The target is a DUF6950 domain-containing protein from Paracoccus.

Target sequence: MITPLYAELNRWRITPWEWGCMDCVLSLADWCVAQGWADPMEDVRMTYHDRSSCQRETGFLRDPLGITSRCFEDVACLPPVGEAAPGDIAILSFGPYQHFGAIWTGKNGWASKDEGGVTFYDARLVPQVLRIWGVGYAP

Starting minibinder, 67 residues: QSSEFREMVKSMTIDEKFKARREINTAIVAAIEADDPKSRELIKELLKLYDILNEAINKQLEKEFEQ

Folding the sequences together gives this model.
Amino acid sequence: MITPLYAELNRWRITPWEWGCMDCVLSLADWCVAQGWADPMEDVRMTYHDRSSCQRETGFLRDPLGITSRCFEDVACLPPVGEAAPGDIAILSFGPYQHFGAIWTGKNGWASKDEGGVTFYDARLVPQVLRIWGVGYAP
Amino acid sequence: QSSEFREMVKSMTIDEKFKARREINTAIVAAIEADDPKSRELIKELLKLYDILNEAINKQLEKEFEQ
């Protein structure tokens, strides 16, 4: 018995990391589309291919909320929320230049697409959650 | 222990540091799930390593962006 959320996480696990195609933020955009939203990252996909070009083209590494608030809030119209429900997405921060996208699973904490597949972070291990957007996921 | 790990971390590339942190994070989550006395002691040690890696990653990224 697998939910749509865990089916998505399994897809993340087996899909290779590729800057600008399948990374910690584009995986969130793919999830939003799967849940019926307009593609938040339509204009961003395929515009970068490594860490350096990602920063140059999007500014994400220094100012993740600049690009992601525009994409998730203005393009896709997802609502910011104060508390995550399962399936909601967020930007997590581990320091000034350490930001990444993640999805809230509930029981298993935050799940993030990375170069090794998917990593789960217990909420207590996350120093800061910069912003959460409601996806309206109903398992 | 910690000093040995700090020395090992100095020789890691940024990608190796991220990989190590992911592995330590996964071990912490598993130990939390196991919830026994040995696992609770392990969590304390793993958190020390986790903090060392986070500090090293932040320092390396800060240097990269200080151009």

The target site includes strand residues F94, Q98, F100 and T119 to Y121, loop residues such as R62, Y97, D114 and D122, and helical residues such as R51 and L125. The binder meets it with helices 2 and 3.

All structures here are computed, as is every verdict on whether a mutation helps, harms or leaves binding alone; nothing is measured. Each candidate is made from, and compared with, the best design so far, called the template.

## Candidate 1: N54→I

With N54→I in helix 3, predicted affinity increases. The asparagine only grazes target F94 and Q98, whereas isoleucine rests against F94 and hydrogen-bonds to Q98 through its backbone. A hydrocarbon side chain probably suits the aromatic ring better than an amide does. Binder F18 and R21 also gain contact with target F100. The mutation enters the template.

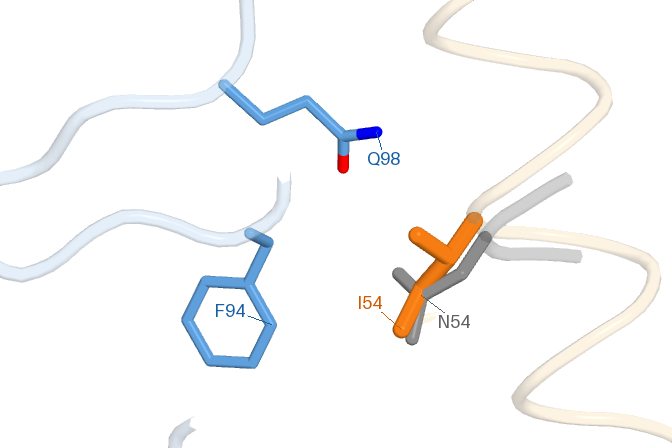
N54→I beside target F94 and Q98, with the old side chain gray, the new one orange and target residues blue. Dashes in these pictures mark polar contacts in a single prediction; the discussion ignores those that don't recur across predictions.

## Candidate 2: R22→L

The helix 2 mutant R22→L is predicted to bind far worse. Arginine forms a salt bridge with target D114. Leucine touches D114 and neighboring T119 but offers the carboxylate no charged partner, which likely explains the loss.

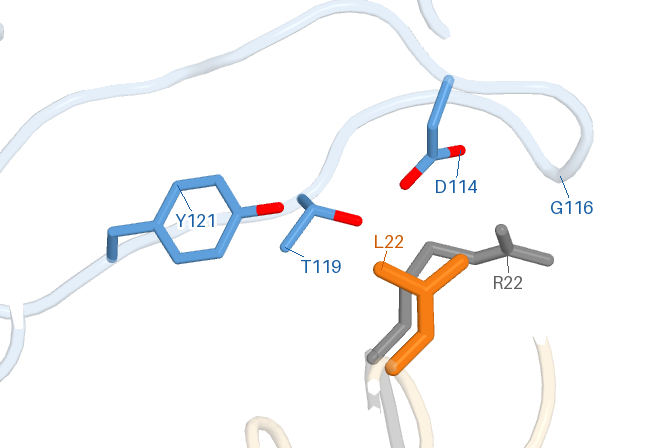
R22→L near target D114, G116, T119 and Y121.

## Candidate 3: R22→H

R22→H decreases predicted affinity sharply. No reliable bound arrangement emerges, so histidine's contacts are unknown. Being shorter and mostly uncharged, it plausibly cannot replace arginine opposite target D114. The template keeps R22.

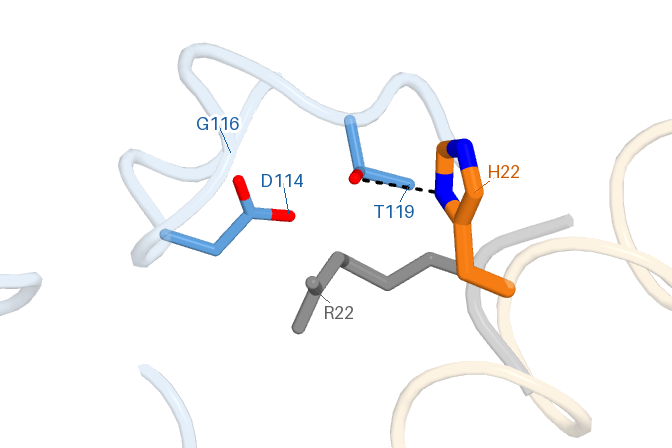
R22→H with target D114, G116 and T119.

## Candidate 4: I32→W/E62→K/F65→L

The combination I32→W/E62→K/F65→L is predicted to bind better. In helix 2, isoleucine lies against target D122, while the broader tryptophan also covers R124 and L125. In helix 3, lysine keeps glutamate's contact with target Y97, and leucine keeps phenylalanine's with target Q55, L61, R62 and Y97.

The wider reach of tryptophan is a tempting explanation, but no mutation is tested alone. All three are carried forward.

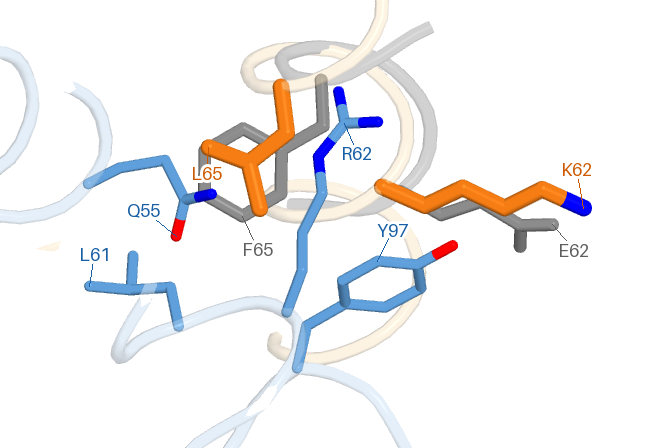
F65→L and E62→K beside target Q55, L61, R62 and Y97.

## Candidate 5: N25→L/N58→L/K62→M

Predicted affinity decreases steeply with N25→L/N58→L/K62→M, and the complex cannot be modelled with confidence. In the template, binder N25 hydrogen-bonds to the target backbone at F120, binder N58 does so at F94 and Y97, and binder K62 touches that tyrosine. Leucine side chains cannot form such bonds, a likely cost, though the blame cannot be divided.

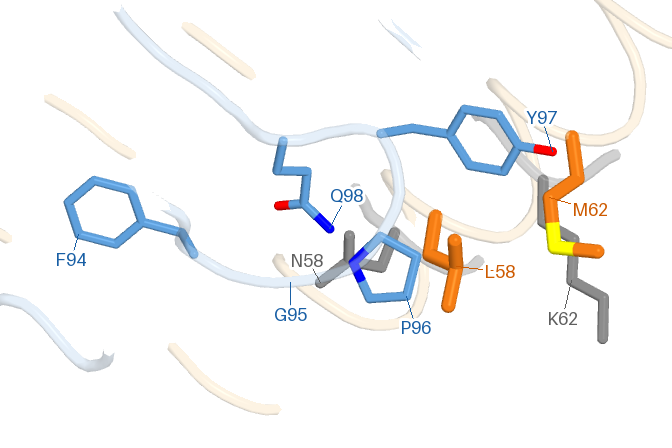
N58→L and K62→M along target residues F94 to Q98.

## Candidate 6: V29→N

V29→N, in helix 2, increases predicted affinity. Valine hardly reaches target F120, D122 and L125, but asparagine hydrogen-bonds to the F120 backbone, as binder N25 does one helical turn away. An amide seems well matched to this strand's available backbone groups. Although binder Y50 loses its contact with target F94, this candidate becomes the template.

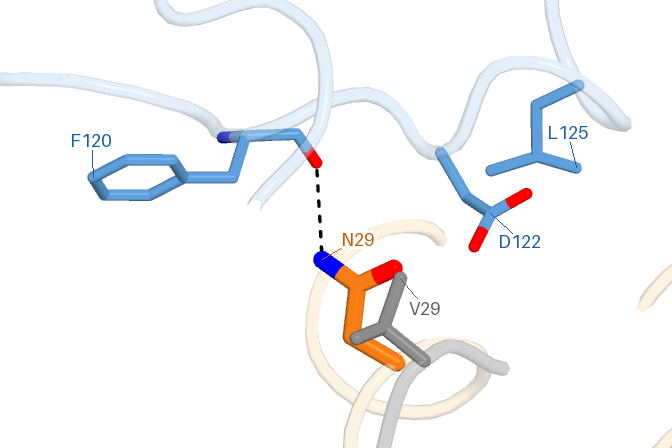
V29→N near target F120, D122 and L125.

## Candidate 7: N25→G

The N25→G mutant is predicted to bind worse. Asparagine sits against target T119 and Y121 while bonding to the F120 backbone; glycine gives all this up and merely brushes target L125. Its flexibility may also destabilize helix 2.

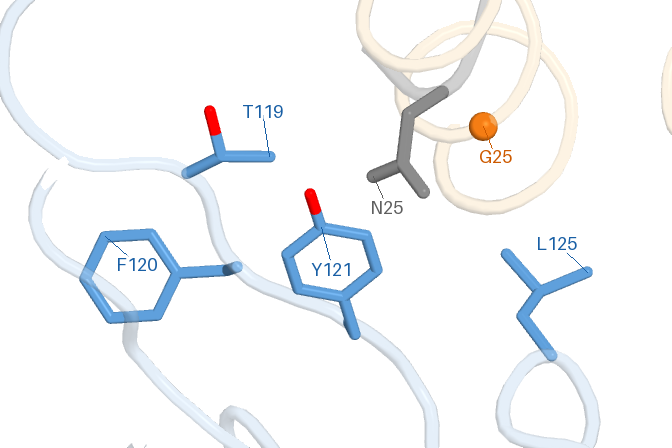
N25→G with target T119, F120, Y121 and L125.

## Candidate 8: M8→R

M8→R leaves predicted affinity essentially unchanged. This helix 1 position makes no lasting contact with the target as either residue, and the template retains methionine.

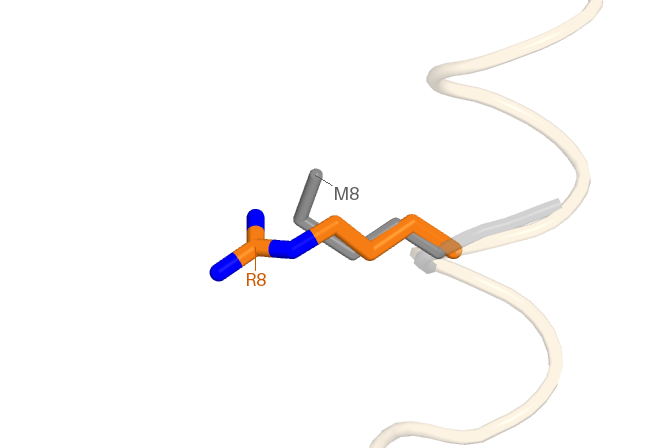
M8→R, with no target residue near enough to draw.

## Candidate 9: N25→E

With N25→E, the design is predicted to bind far worse. Glutamate still touches target T119 and Y121, but the hydrogen bond to the F120 backbone disappears. Unlike asparagine, a charged glutamate cannot donate a hydrogen bond. Holding an unsatisfied charge at the interface may explain why it fares worse than glycine.

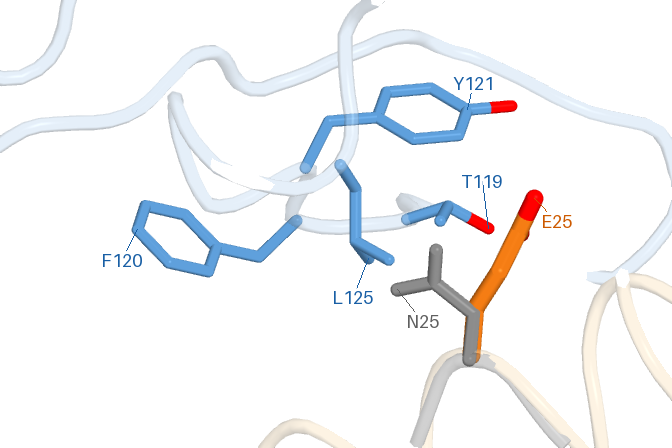
N25→E beside target T119, F120, Y121 and L125.

## Candidate 10: E66→D

Predicted affinity holds steady with E66→D, near the end of helix 3. Aspartate forms a salt bridge with target R62, which glutamate scarcely reaches. Ion pairs at an interface's rim often add little because water competes for them, and that may apply here. The mutation is not kept.

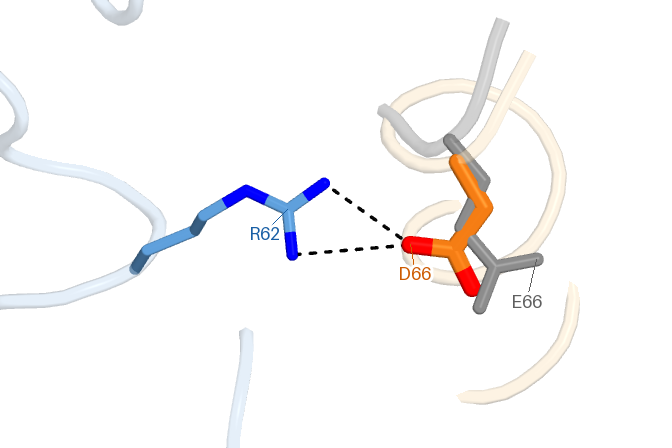
E66→D next to target R62.

## Candidate 11: N29→M/L47→V/I57→V

Together, N29→M/L47→V/I57→V decrease predicted affinity. Methionine spreads over target F120, Y121 and D122 but lacks asparagine's backbone hydrogen bond. In helix 3, V47 loses leucine's faint contact with target L125, while V57 still meets target Q98. The missing hydrogen bond would fit candidate 6, though the smaller valines may contribute.

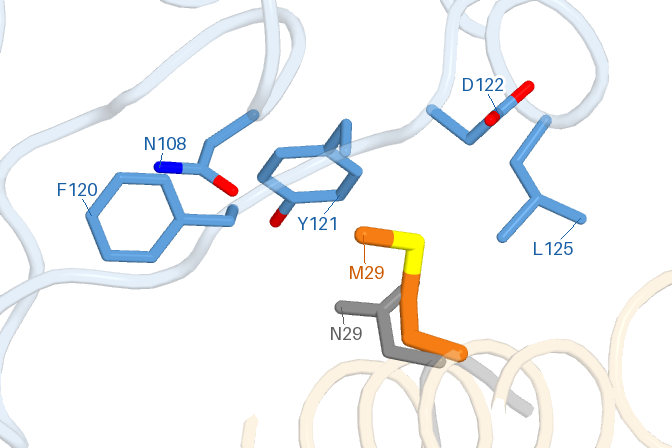
N29→M among target F120, Y121, D122 and L125.

## Candidate 12: D15→N/R21→Q/Y50→L

D15→N/R21→Q/Y50→L is predicted to bind about as well as the template. Asparagine removes a negative charge near target E115. Glutamine gives up arginine's hydrogen bonds to target Q98 and Y121 and its close fit against F94 and F100, while leucine draws back from target L125. Relief of repulsion might offset these losses, or the contacts may matter little. The template stands.

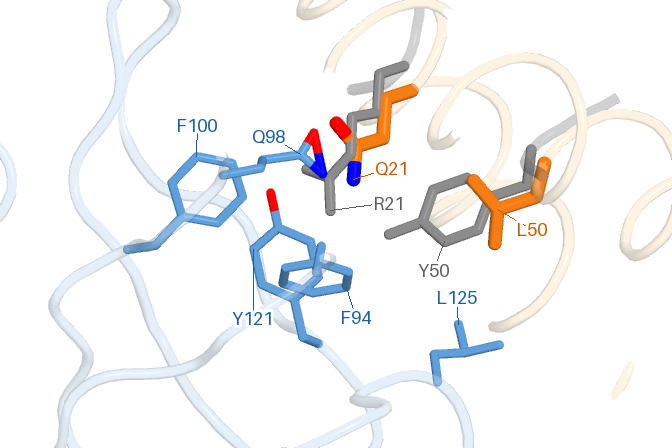
R21→Q and Y50→L with target F94, Q98, F100, Y121 and L125.

## Candidate 13: I14→T

I14→T makes no appreciable difference to predicted affinity. Either side chain at this helix 2 position only skims target R51, so little seems at stake. Isoleucine stays.

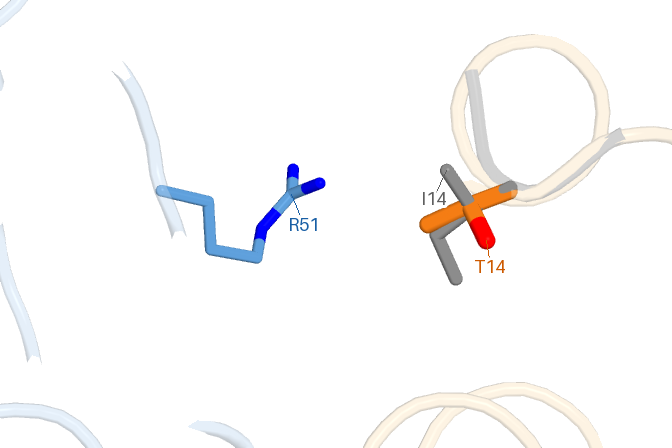
I14→T near target R51.

## Candidate 14: L61→F

Predicted affinity decreases with L61→F in the binder's helix 3. Both side chains lie against target R51 and Y97, so the contacts do not explain the result. The rigid ring may simply fit less comfortably.

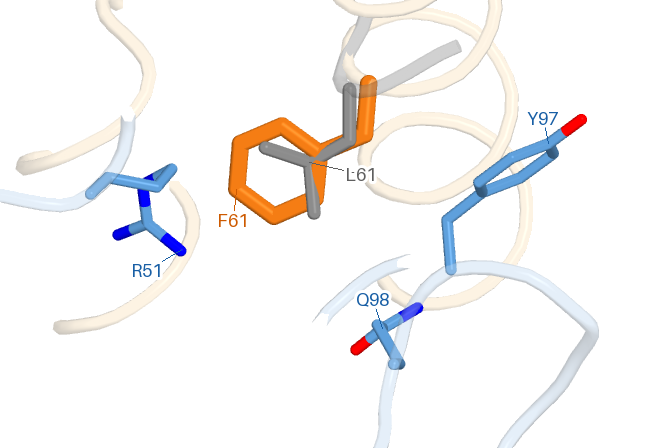
Binder L61→F beside target R51, Y97 and Q98.

## Candidate 15: L53→A

After L53→A, predicted binding is much the same. Neither residue at this helix 3 position consistently meets the target, and contacts elsewhere shift in both directions. The mutation is not adopted.

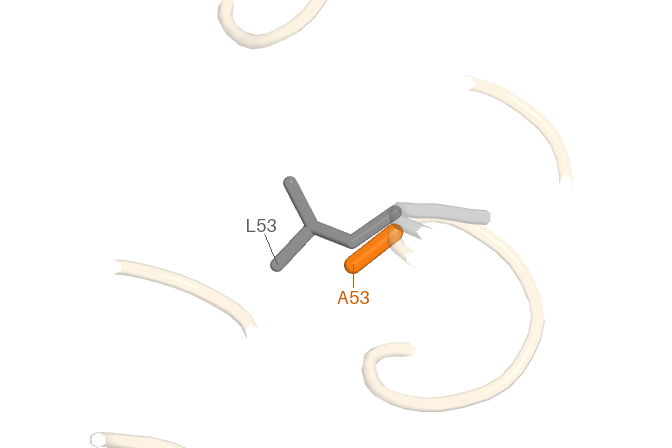
L53→A, with no target residue within drawing range.

## Candidate 16: R21→F/W32→R/N58→Q

The R21→F/W32→R/N58→Q mutant is predicted to bind worse. Phenylalanine stays among the target's aromatic rings but loses the hydrogen bonds to Q98 and Y121. Binder R32 gains a salt bridge with target D122, yet sits near the target's positively charged R124. Glutamine, one methylene longer than asparagine, touches target P96 and no longer bonds to the backbone of F94, Y97 and Q98. Any of these changes could be responsible.

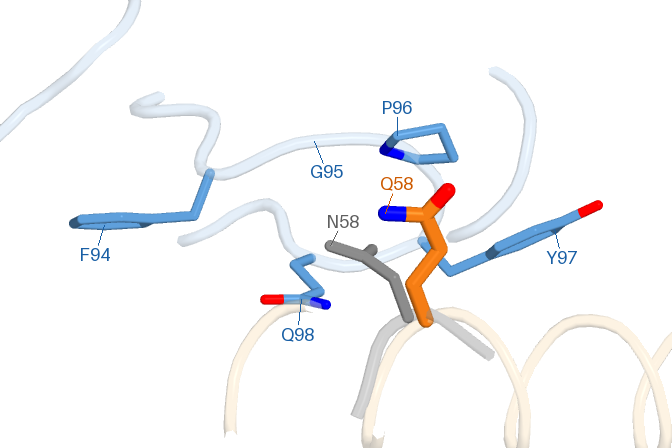
N58→Q along target residues F94 to Q98.

## Candidate 17: I24→V

I24→V preserves predicted affinity. Neither side chain at this helix 2 position has a stable partner on the target, so trimming it appears harmless. The template is unchanged.

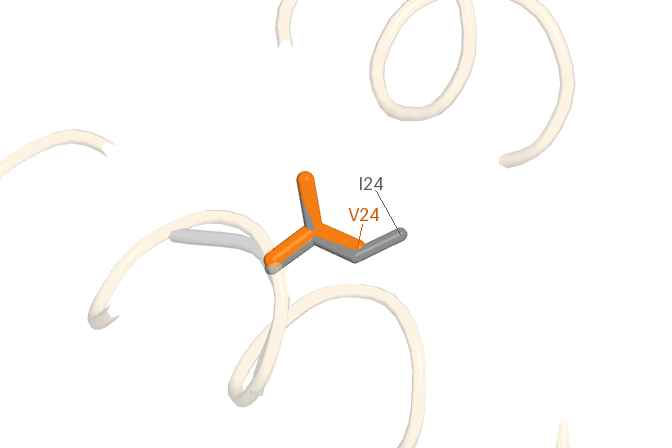
I24→V, with no target residue close enough to show.

## Candidate 18: Y50→V

With Y50→V, predicted affinity stays about level. Tyrosine leans on target L125, whereas valine has no persistent contact. As in candidate 12, the ring appears dispensable, but the mutation brings no gain and is not kept.

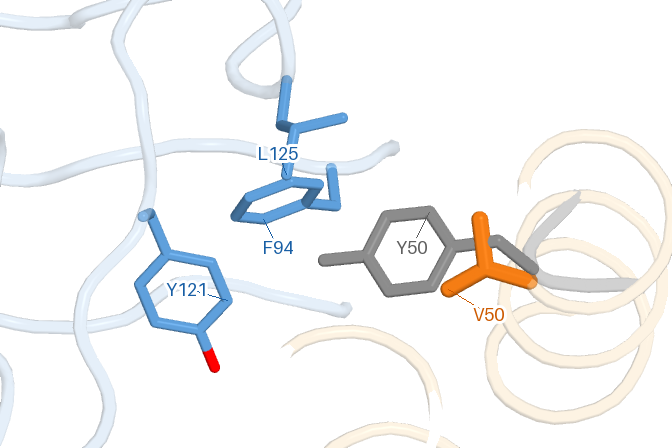
Y50→V with target F94, Y121 and L125.

## The resulting design

The best design overall is candidate 6, which carries V29→N/I32→W/N54→I/E62→K/F65→L and is predicted to bind far better than the starting minibinder.

Final sequence: QSSEFREMVKSMTIDEKFKARREINTAINAAWEADDPKSRELIKELLKLYDILIEAINKQLKKELEQ

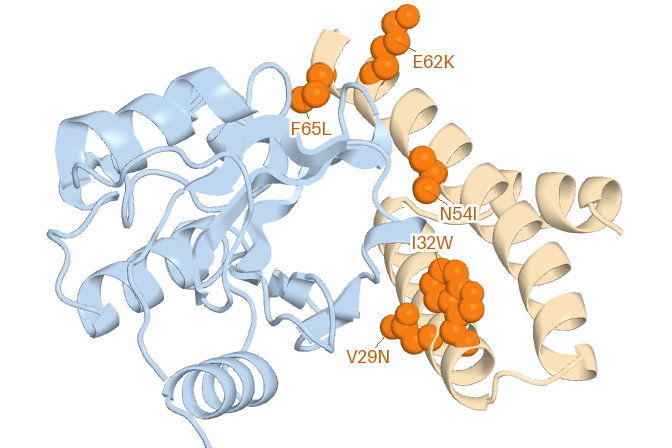
The final complex, with the target pale blue, the binder pale orange and side chains that differ from the start as orange spheres.

On helix 2, the predictions favor asparagines at 25 and 29, whose short amides reach the backbone of target F120, and arginine at 22, facing the target's acidic D114 and E115. On helix 3, they favor hydrophobic isoleucine at 54 against target F94, and leucine over phenylalanine at 61.

Evidence from combined mutations is less direct. It supports asparagine at binder position 58 for bonding to the target backbone, and the set of W32, K62 and L65, with the tryptophan covering target D122, R124 and L125. Binder positions 8, 14, 24, 50, 53 and 66 tolerate the substitutions tried.

The predictions argue against removing the positive charge at binder position 22, or trading the backbone-binding asparagines for hydrophobic, acidic or glycine residues. At those positions, merely touching the target does not appear to replace a matched charge or hydrogen bond.